# Editing a minibinder against a DUF2764 domain-containing protein

The target, a DUF2764 domain-containing protein: MDKYYFLVAELPTLFFDREPEVTIEYFLSETEKWMSSRDFQILSQVDINNYLTKPQNPRVLRDFQQFESALRTDLARFREAQKQKTDYKPASIPQSLIKEGNPLEIEIKLLELRWKLLDEMQREHHFDLAYLILYYLKLQILQRYMSFSKEKGMEKFQKLYEVIYESGDRKDNGN

The starting 81-residue minibinder: MSDIKKVAKEIIEEVLGNKIPPDLKNYLLQVFDKSETKKQLKKGVKQMIKVLEAQPSTMDIDFLIDLLDAIVENLEDEDDD

A model of the two together, with the target as the first chain:
């Protein structure tokens, strides 16, 4: 049931790869102000790194955590297969997503994959707790993406990868 | 290589530093500081990866493992010559 149409109406649209107009601190302050204490307690505990779900969690959160658990399982199995020089076909994502590019490029692709899933789930919700949970997860994705660029991190990663791949790759990845 | 150490330490300290436990961060930085040759660095980074694999999985821990794997792969290719 929709409860929070004023709160949601005041939240700016989020875009992947753009700095959000809303900080997490502002978001939590506004949601605490307008949400019931019970709903805010659920929302404030949402953490994208926590993929272990509880039966009492809202459905959208459980569904996302199930996806995240499957994704991390695939990533761990792919790393192990690379060490053993064996093939592993991921169950939750296309293999090309994690096989091509440097670690930062792959991380950004994985953030975008999570974003697209959250965005799809959010279309079925409008002014409820589920919408706000998905919005908060999107903010956490953007905070992570911005952390790579705000502190000149993108430049530092680019420099590192240039040094790492210089000896083994004199051309762009087309050779 | 000295450039790899310098840039990796900057990333750990300035970009990832508040996203991993302080004791773990300090351990990683010390391994880089103690590594004076490519052989020592490769051994040290492989040990870092083992330590990180023992941590609870987070996006930051997993990303750091991938970063260190790329460094090890580079060092192994150079040592084969």
């Amino acid at each position: 049931m929709d409860k929070y149409y004023f709160l949601v109406a005041e939240l700016p649209t989020l875009f992947f790869d753009r700095e959000p107009e809303v900080t997490i601190e502002y978001f939590l302050s506004e949601t605490e102000k307008w949400m019931s204490s019970r709903d805010f307690q659920i929302l404030s505990q949402v953490d994208i790194n926590n993929y272990l779900t509880k039966p009492q969690n809202p459905r959208v959160l459980r569904d996302f955590q199930q996806f995240e658990s499957a994704l991390r399982t695939d990533l761990a199995r792919f790393r192990e297969a690379q060490k053993q020089k064996t093939d592993y076909k991921p169950a939750s994502i296309p293999q090309s997503l994690i096989k091509e590019g440097n670690p930062l490029e792959i991380e950004i692709k994985l953030l975008e994959l999570r974003w697209k899933l959250l965005d799809e789930m959010q279309r079925e919700h409008h002014f409820d707790l589920a919408y706000l949970i998905l919005y908060y997860l999107k903010l956490q994705i953007l905070q992570r993406y911005m952390s790579f660029s705000k502190e000149k991190g993108m430049e530092k990663f680019q420099k590192l990868y240039e040094v790492i791949y210089e000896s083994g790759d004199r051309k762009d990845n087309g050779n | 290589m000295s450039d790899i150490k310098k840039v990796a330490k900057e990333i750990i300290e300035e970009v990832l530093g508040n996203k991993i436990p302080p004791d773990l961060k300090n351990y990683l930085l010390q391994v880089f500081d103690k590594s004076e040759t490519k052989k020592q660095l490769k051994k040290g980074v492989k040990q870092m990866i083992k330590v990180l694999e023992a941590q609870p999985s987070t996006m930051d821990i997993d990303f750091l493992i991938d970063l260190l794997d790329a460094i090890v792969e580079n060092l192994e290719d150079e040592d084969d010559d």

The site was mostly helical. Target P103, L104, F148, F157, L160, Y161, V163 and I164 formed a largely nonpolar surface, accompanied by the positive charges of R72, R79, K83, R144 and K156. The binder met it mainly with helices 1 and 4 and the loop preceding helix 4. All structures and binding outcomes here were computed predictions, not measurements.

## 1. Mutant I71→L

I71→L had no appreciable effect on predicted binding. Both isomers lay against target I164 from helix 4, suggesting that either shape suited this contact. The starting design remained the running best.

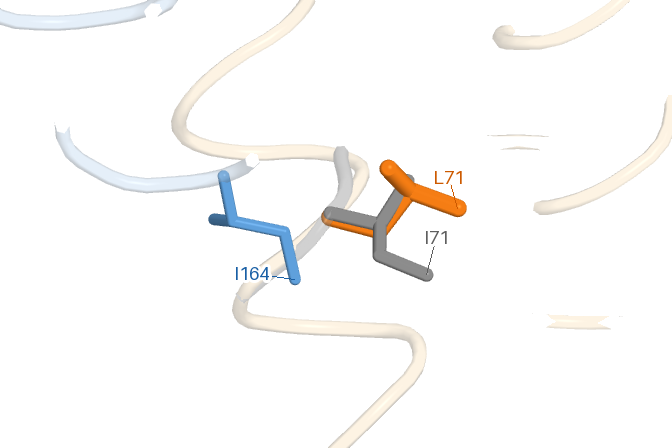
I71→L beside target I164, with the old side chain gray, the new one orange and the target blue. Each close-up shows one of several predicted models, with close polar atoms joined by dashes; the text goes by what most predictions agree on, which may be fewer bonds.

## 2. Mutant E14→R/S57→M/D62→V

In the E14→R/S57→M/D62→V variant, predicted recognition of the target was far poorer, and no reliable complex emerged. Binder E14 had paired with target K156, S57 had hydrogen-bonded to target R72, and D62 had touched target R79. Removing acids and adding arginine near these positive residues probably spoiled the charge match.

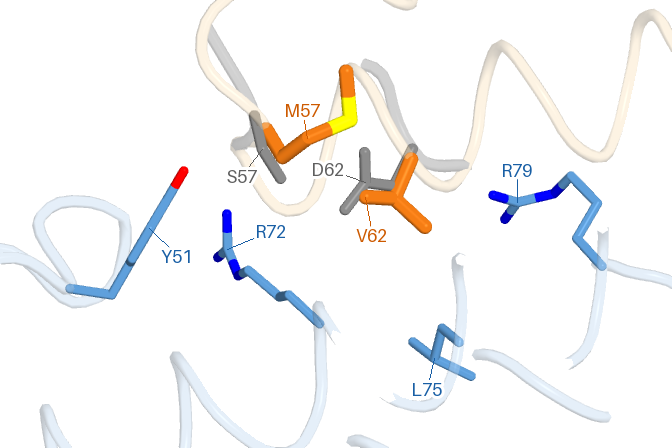
S57→M/D62→V with target Y51, R72, L75 and R79.

## 3. Mutant E14→D/S57→A/F63→W

For E14→D/S57→A/F63→W, predicted binding deteriorated. Binder D14 kept the salt bridge to target K156, but A57 held target R72 only through a backbone hydrogen bond. On helix 4, binder W63 lost phenylalanine's contacts with target P103 and L104. Either the missing hydroxyl or the larger ring could have contributed.

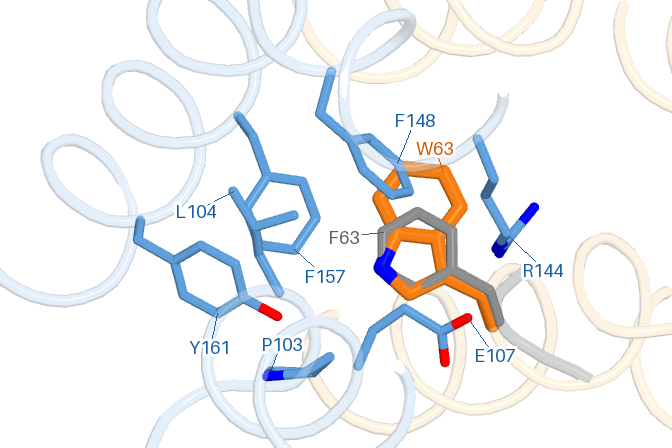
F63→W among target P103, L104, E107, F148 and F157.

## 4. Mutant D60→Y/F63→W

The binder bearing D60→Y/F63→W was predicted to stick far worse than the running best, and its placement was uncertain. Neutral tyrosine could not replace the salt bridge from binder D60 to target R144, and two enlarged side chains may have crowded the interface.

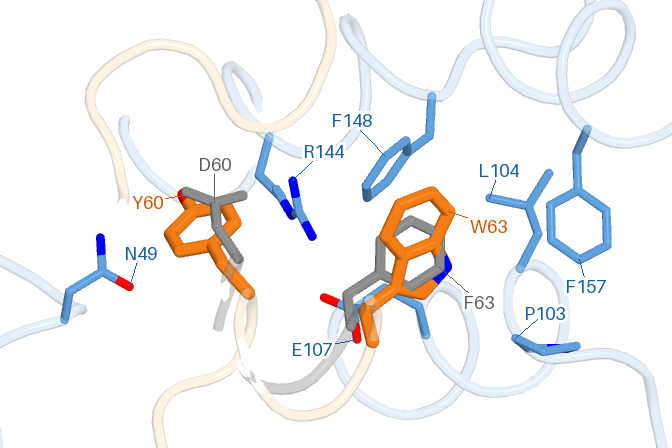
D60→Y/F63→W near target R144, F148 and F157.

## 5. Mutant T58→H/F63→Q

T58→H/F63→Q was strongly unfavorable for predicted binding and gave no dependable structure. Binder T58 had rested on target N49 from the loop. Glutamine was plausibly a poor substitute for phenylalanine among target L104, F148 and F157, although the two edits' effects could not be separated.

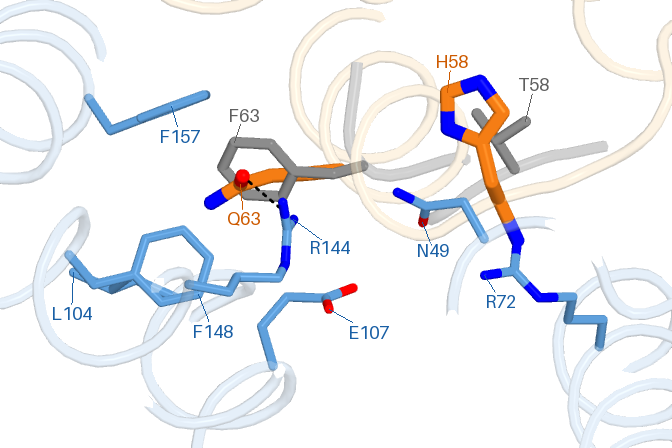
T58→H/F63→Q with target N49, L104, F148 and F157.

## 6. Mutant N74→K

In the N74→K variant, predicted recognition was better, and this became the running best. Late in helix 4, lysine still lay against target I164 but gave up asparagine's hydrogen bonds to that residue's backbone and to target S167. The contacts did not explain the gain.

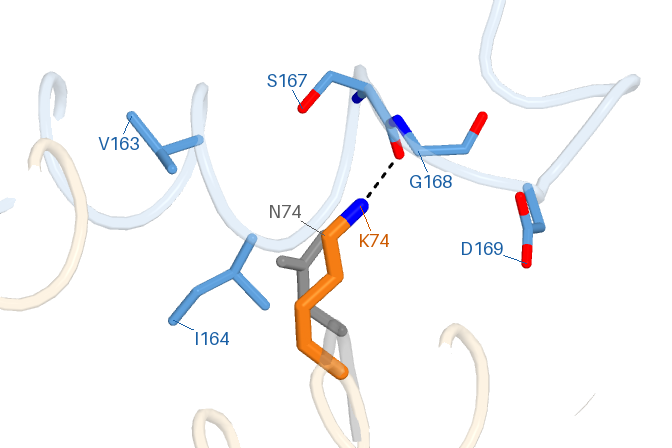
N74→K near target V163, I164 and S167.

## 7. Mutant I4→L/L67→I/A70→D

For I4→L/L67→I/A70→D, modeled binding improved, and all three edits were carried forward. Binder L4 stayed on target V163, while I67 touched target P103 and F157 instead of F157, L160 and Y161. Binder A70 had only grazed the surface, whereas D70 hydrogen-bonded to target Y161. A carboxylate suits a tyrosine hydroxyl, so this bond may have helped, but it was not tested alone.

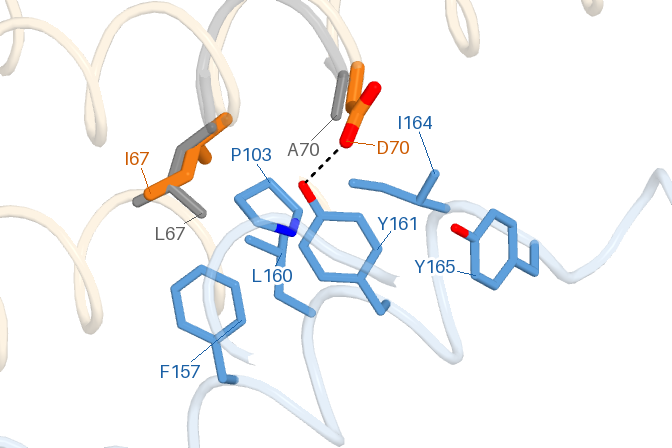
L67→I/A70→D with target P103, F157, L160 and Y161.

## 8. Mutant D3→M/I49→W

The binder bearing D3→M/I49→W was predicted to hold the target far worse than the running best and could not be placed reliably. Binder D3 had only brushed target V163, as had I49, on helix 3, target K83. Such marginal contacts did not account for the loss.

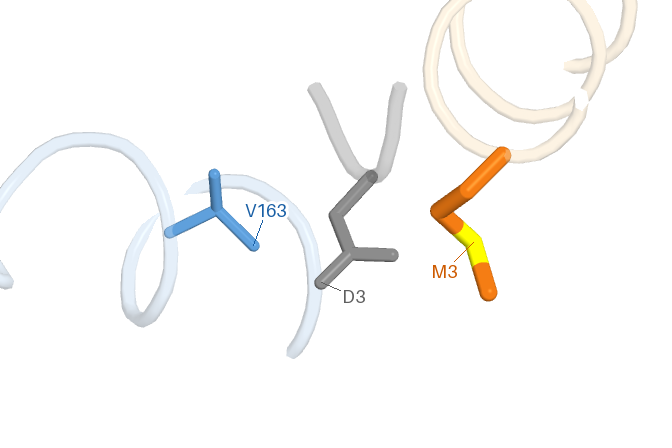
D3→M beside target V163, with the variant laid onto the earlier design's pose.

## 9. Mutant D60→E

D60→E was unfavorable for predicted binding. Glutamate kept the salt bridge to target R144 and added a hydrogen bond to target N49, but binder K19 lost its bond to target S147. Since charge was conserved, side-chain length apparently mattered at this end of helix 4.

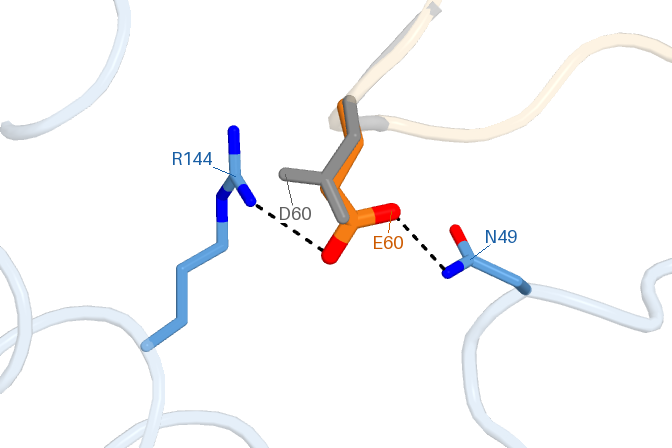
D60→E with target N49 and R144.

## 10. Mutant L4→V/F63→Y/K74→A

In the L4→V/F63→Y/K74→A variant, predicted recognition was much poorer. Binder V4 still touched target V163, but Y63 no longer reached target F157, and A74 lacked lysine's hydrogen bond to the backbone of target V163. Binder K19 also approached the like charge of target R144, and binder D69 lost a salt bridge to target K83. Several penalties may have accumulated.

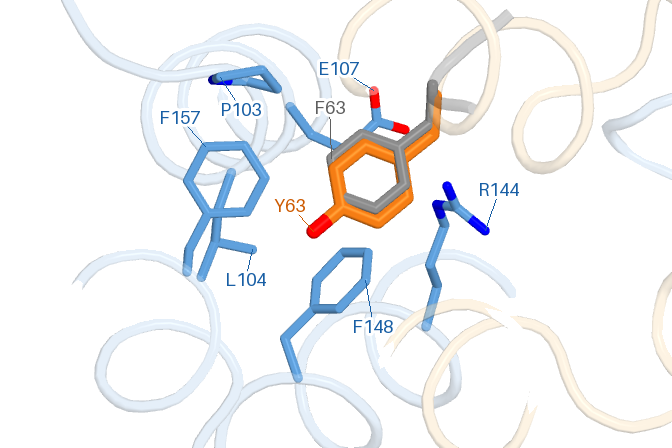
F63→Y among target P103, L104, E107, F148 and F157.

## 11. Mutant D3→S/D60→E/I67→F

For D3→S/D60→E/I67→F, computed binding weakened. Binder S3 settled against target V163, and F67 exchanged target P103 for L160. Binder K19 again lost its bond to target S147. D60→E had been harmful alone, so the other two edits were not necessarily at fault.

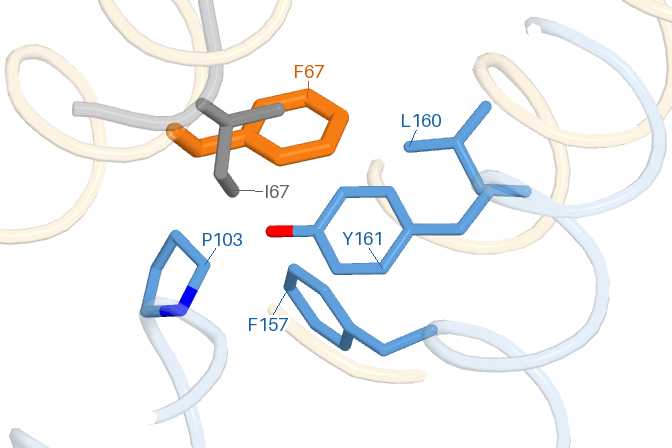
I67→F with target P103, F157, L160 and Y161.

## 12. Mutant T58→I

The binder bearing T58→I was expected to stick far worse than the running best, with no trustworthy model of the complex. Threonine had touched target N49. Isoleucine is similarly branched but larger and without a hydroxyl, suggesting that this loop position needed a small polar residue. The loss with the earlier histidine-containing mutant fitted that reading.

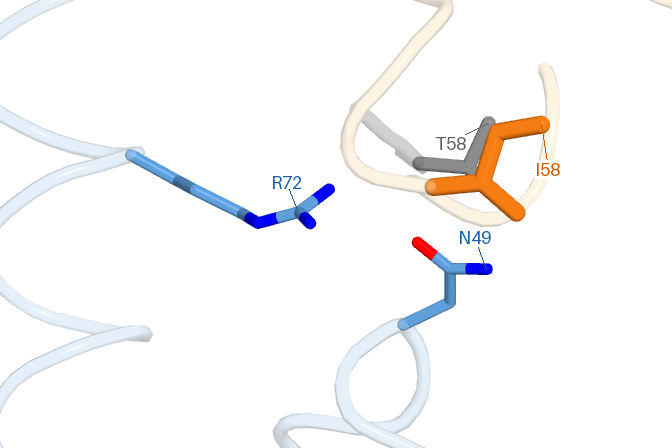
T58→I near target N49 and R72.

## 13. Mutant M59→L

M59→L was about neutral for predicted binding and was not retained. At the start of helix 4, leucine preserved contacts with target I48 and R144 and the backbone hydrogen bond to target N49. It lost target R114, a contact that was perhaps dispensable or offset by binder V15 meeting target F157.

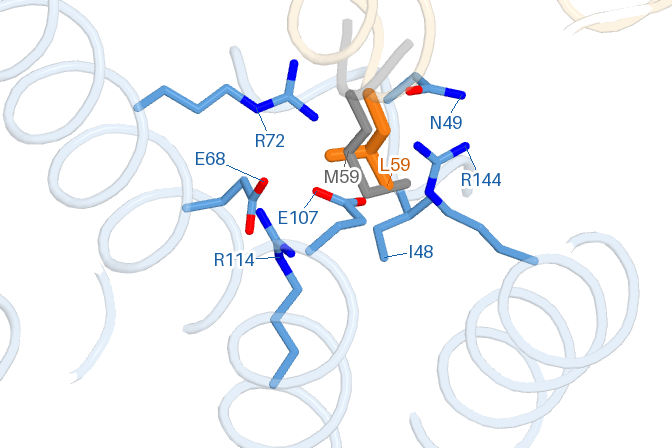
M59→L among target I48, N49, R114 and R144.

## 14. Mutant L4→I/D62→Y/F63→W

In the L4→I/D62→Y/F63→W variant, predicted recognition was far poorer, and the binding arrangement was unresolved. Binder position 4 merely regained its starting residue, and D62 had only skimmed target R72 and R79. Replacing the closely surrounded binder F63 was a plausible cause, though tyrosine's bulk could also have interfered.

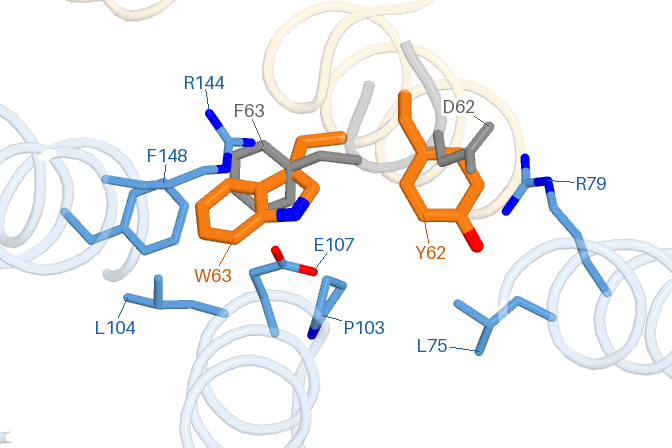
D62→Y/F63→W with target R79, P103, L104 and F148.

## 15. Mutant V7→K

For V7→K, predicted binding persisted essentially unchanged, and valine was kept. From helix 1, lysine touched target K159 and V163 as well as L160, presumably through its long hydrocarbon stem. The wider reach brought no evident benefit.

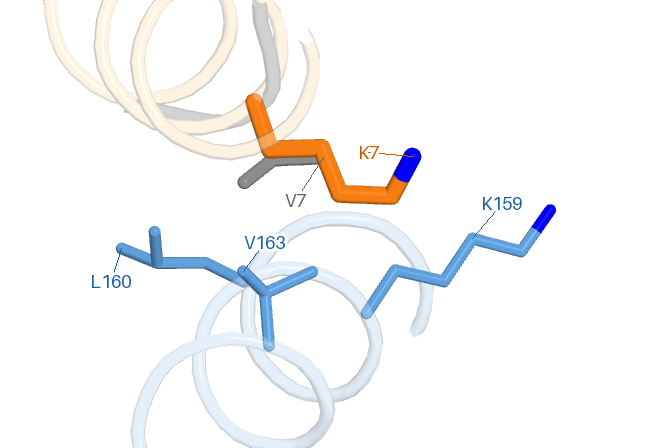
V7→K with target K159, L160 and V163.

## 16. Mutant I11→V

The binder bearing I11→V was predicted to stick better than the running best and replaced it. Valine retained contacts with target K156, F157 and L160, while the salt bridge to K156 passed from binder E14 to E10. The smaller side chain may have let helix 1 settle more favorably.

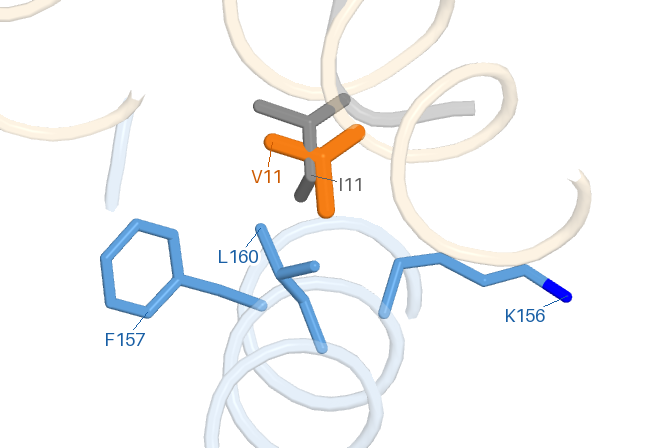
I11→V against target K156, F157 and L160.

## 17. Mutant V7→A/E10→D

V7→A/E10→D was favorable for predicted binding, and both edits were kept. Binder A7 touched only target L160, where valine had by then also reached K159 and V163. Binder D10 preserved the salt bridge to target K156. Shorter side chains may have eased the approach of helix 1, but neither edit was isolated.

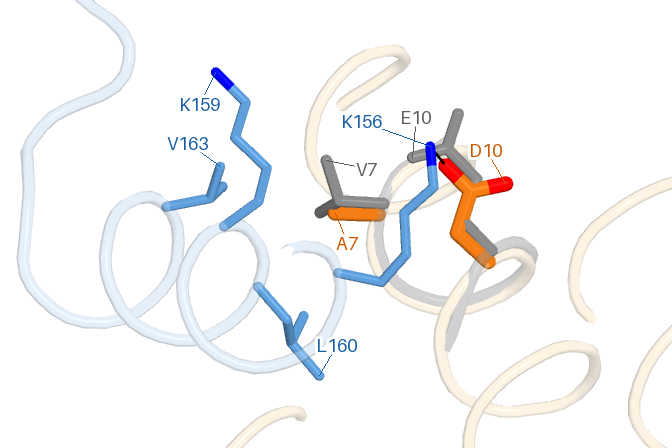
V7→A/E10→D with target K156, K159, L160 and V163.

## The final design and what the target favored

Mutant 17 was the overall best, with far better predicted binding than the start and a confidently modeled interface. It carried I4→L/V7→A/E10→D/I11→V/L67→I/A70→D/N74→K.

Final sequence: MSDLKKAAKDVIEEVLGNKIPPDLKNYLLQVFDKSETKKQLKKGVKQMIKVLEAQPSTMDIDFLIDILDDIVEKLEDEDDD

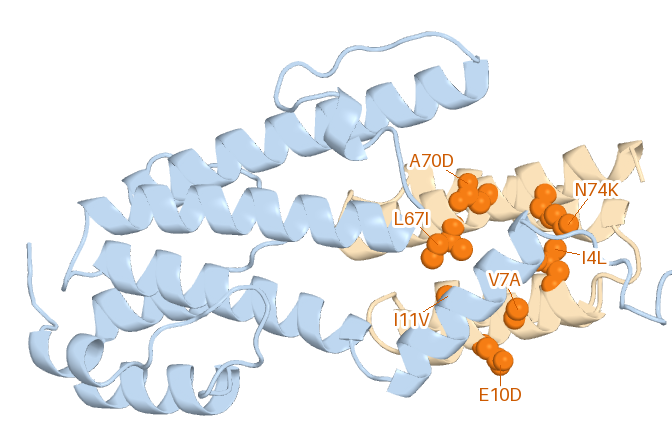
The final complex, with the target pale blue, the binder pale orange and side chains differing from the start as orange spheres.

The predictions favored a nonpolar center on binder helix 4: phenylalanine at 63 among target P103, L104, F148 and F157, supported by isoleucine at 67 and methionine or leucine at 59. Lysine was preferred to asparagine at binder 74, beside target I164. On helix 1, they favored compact side chains, with binder A7 and V11 against target L160, alongside binder L4 on target V163.

Around this center, the favored design answered positive charges with acids. Binder D10, E14, D60, D62 and D66 paired with target K156, K152, R144, R72 and R79, respectively, and binder E53 and D69 shared target K83. Binder S57 and D70 hydrogen-bonded to target R72 and Y161, though most of these pairings were never tested singly.

The predictions argued against lengthening binder D60 or putting a bulkier residue in place of T58. They also favored leaving F63 alone: every mutant with tryptophan, tyrosine or glutamine there fared worse, although each carried other edits too.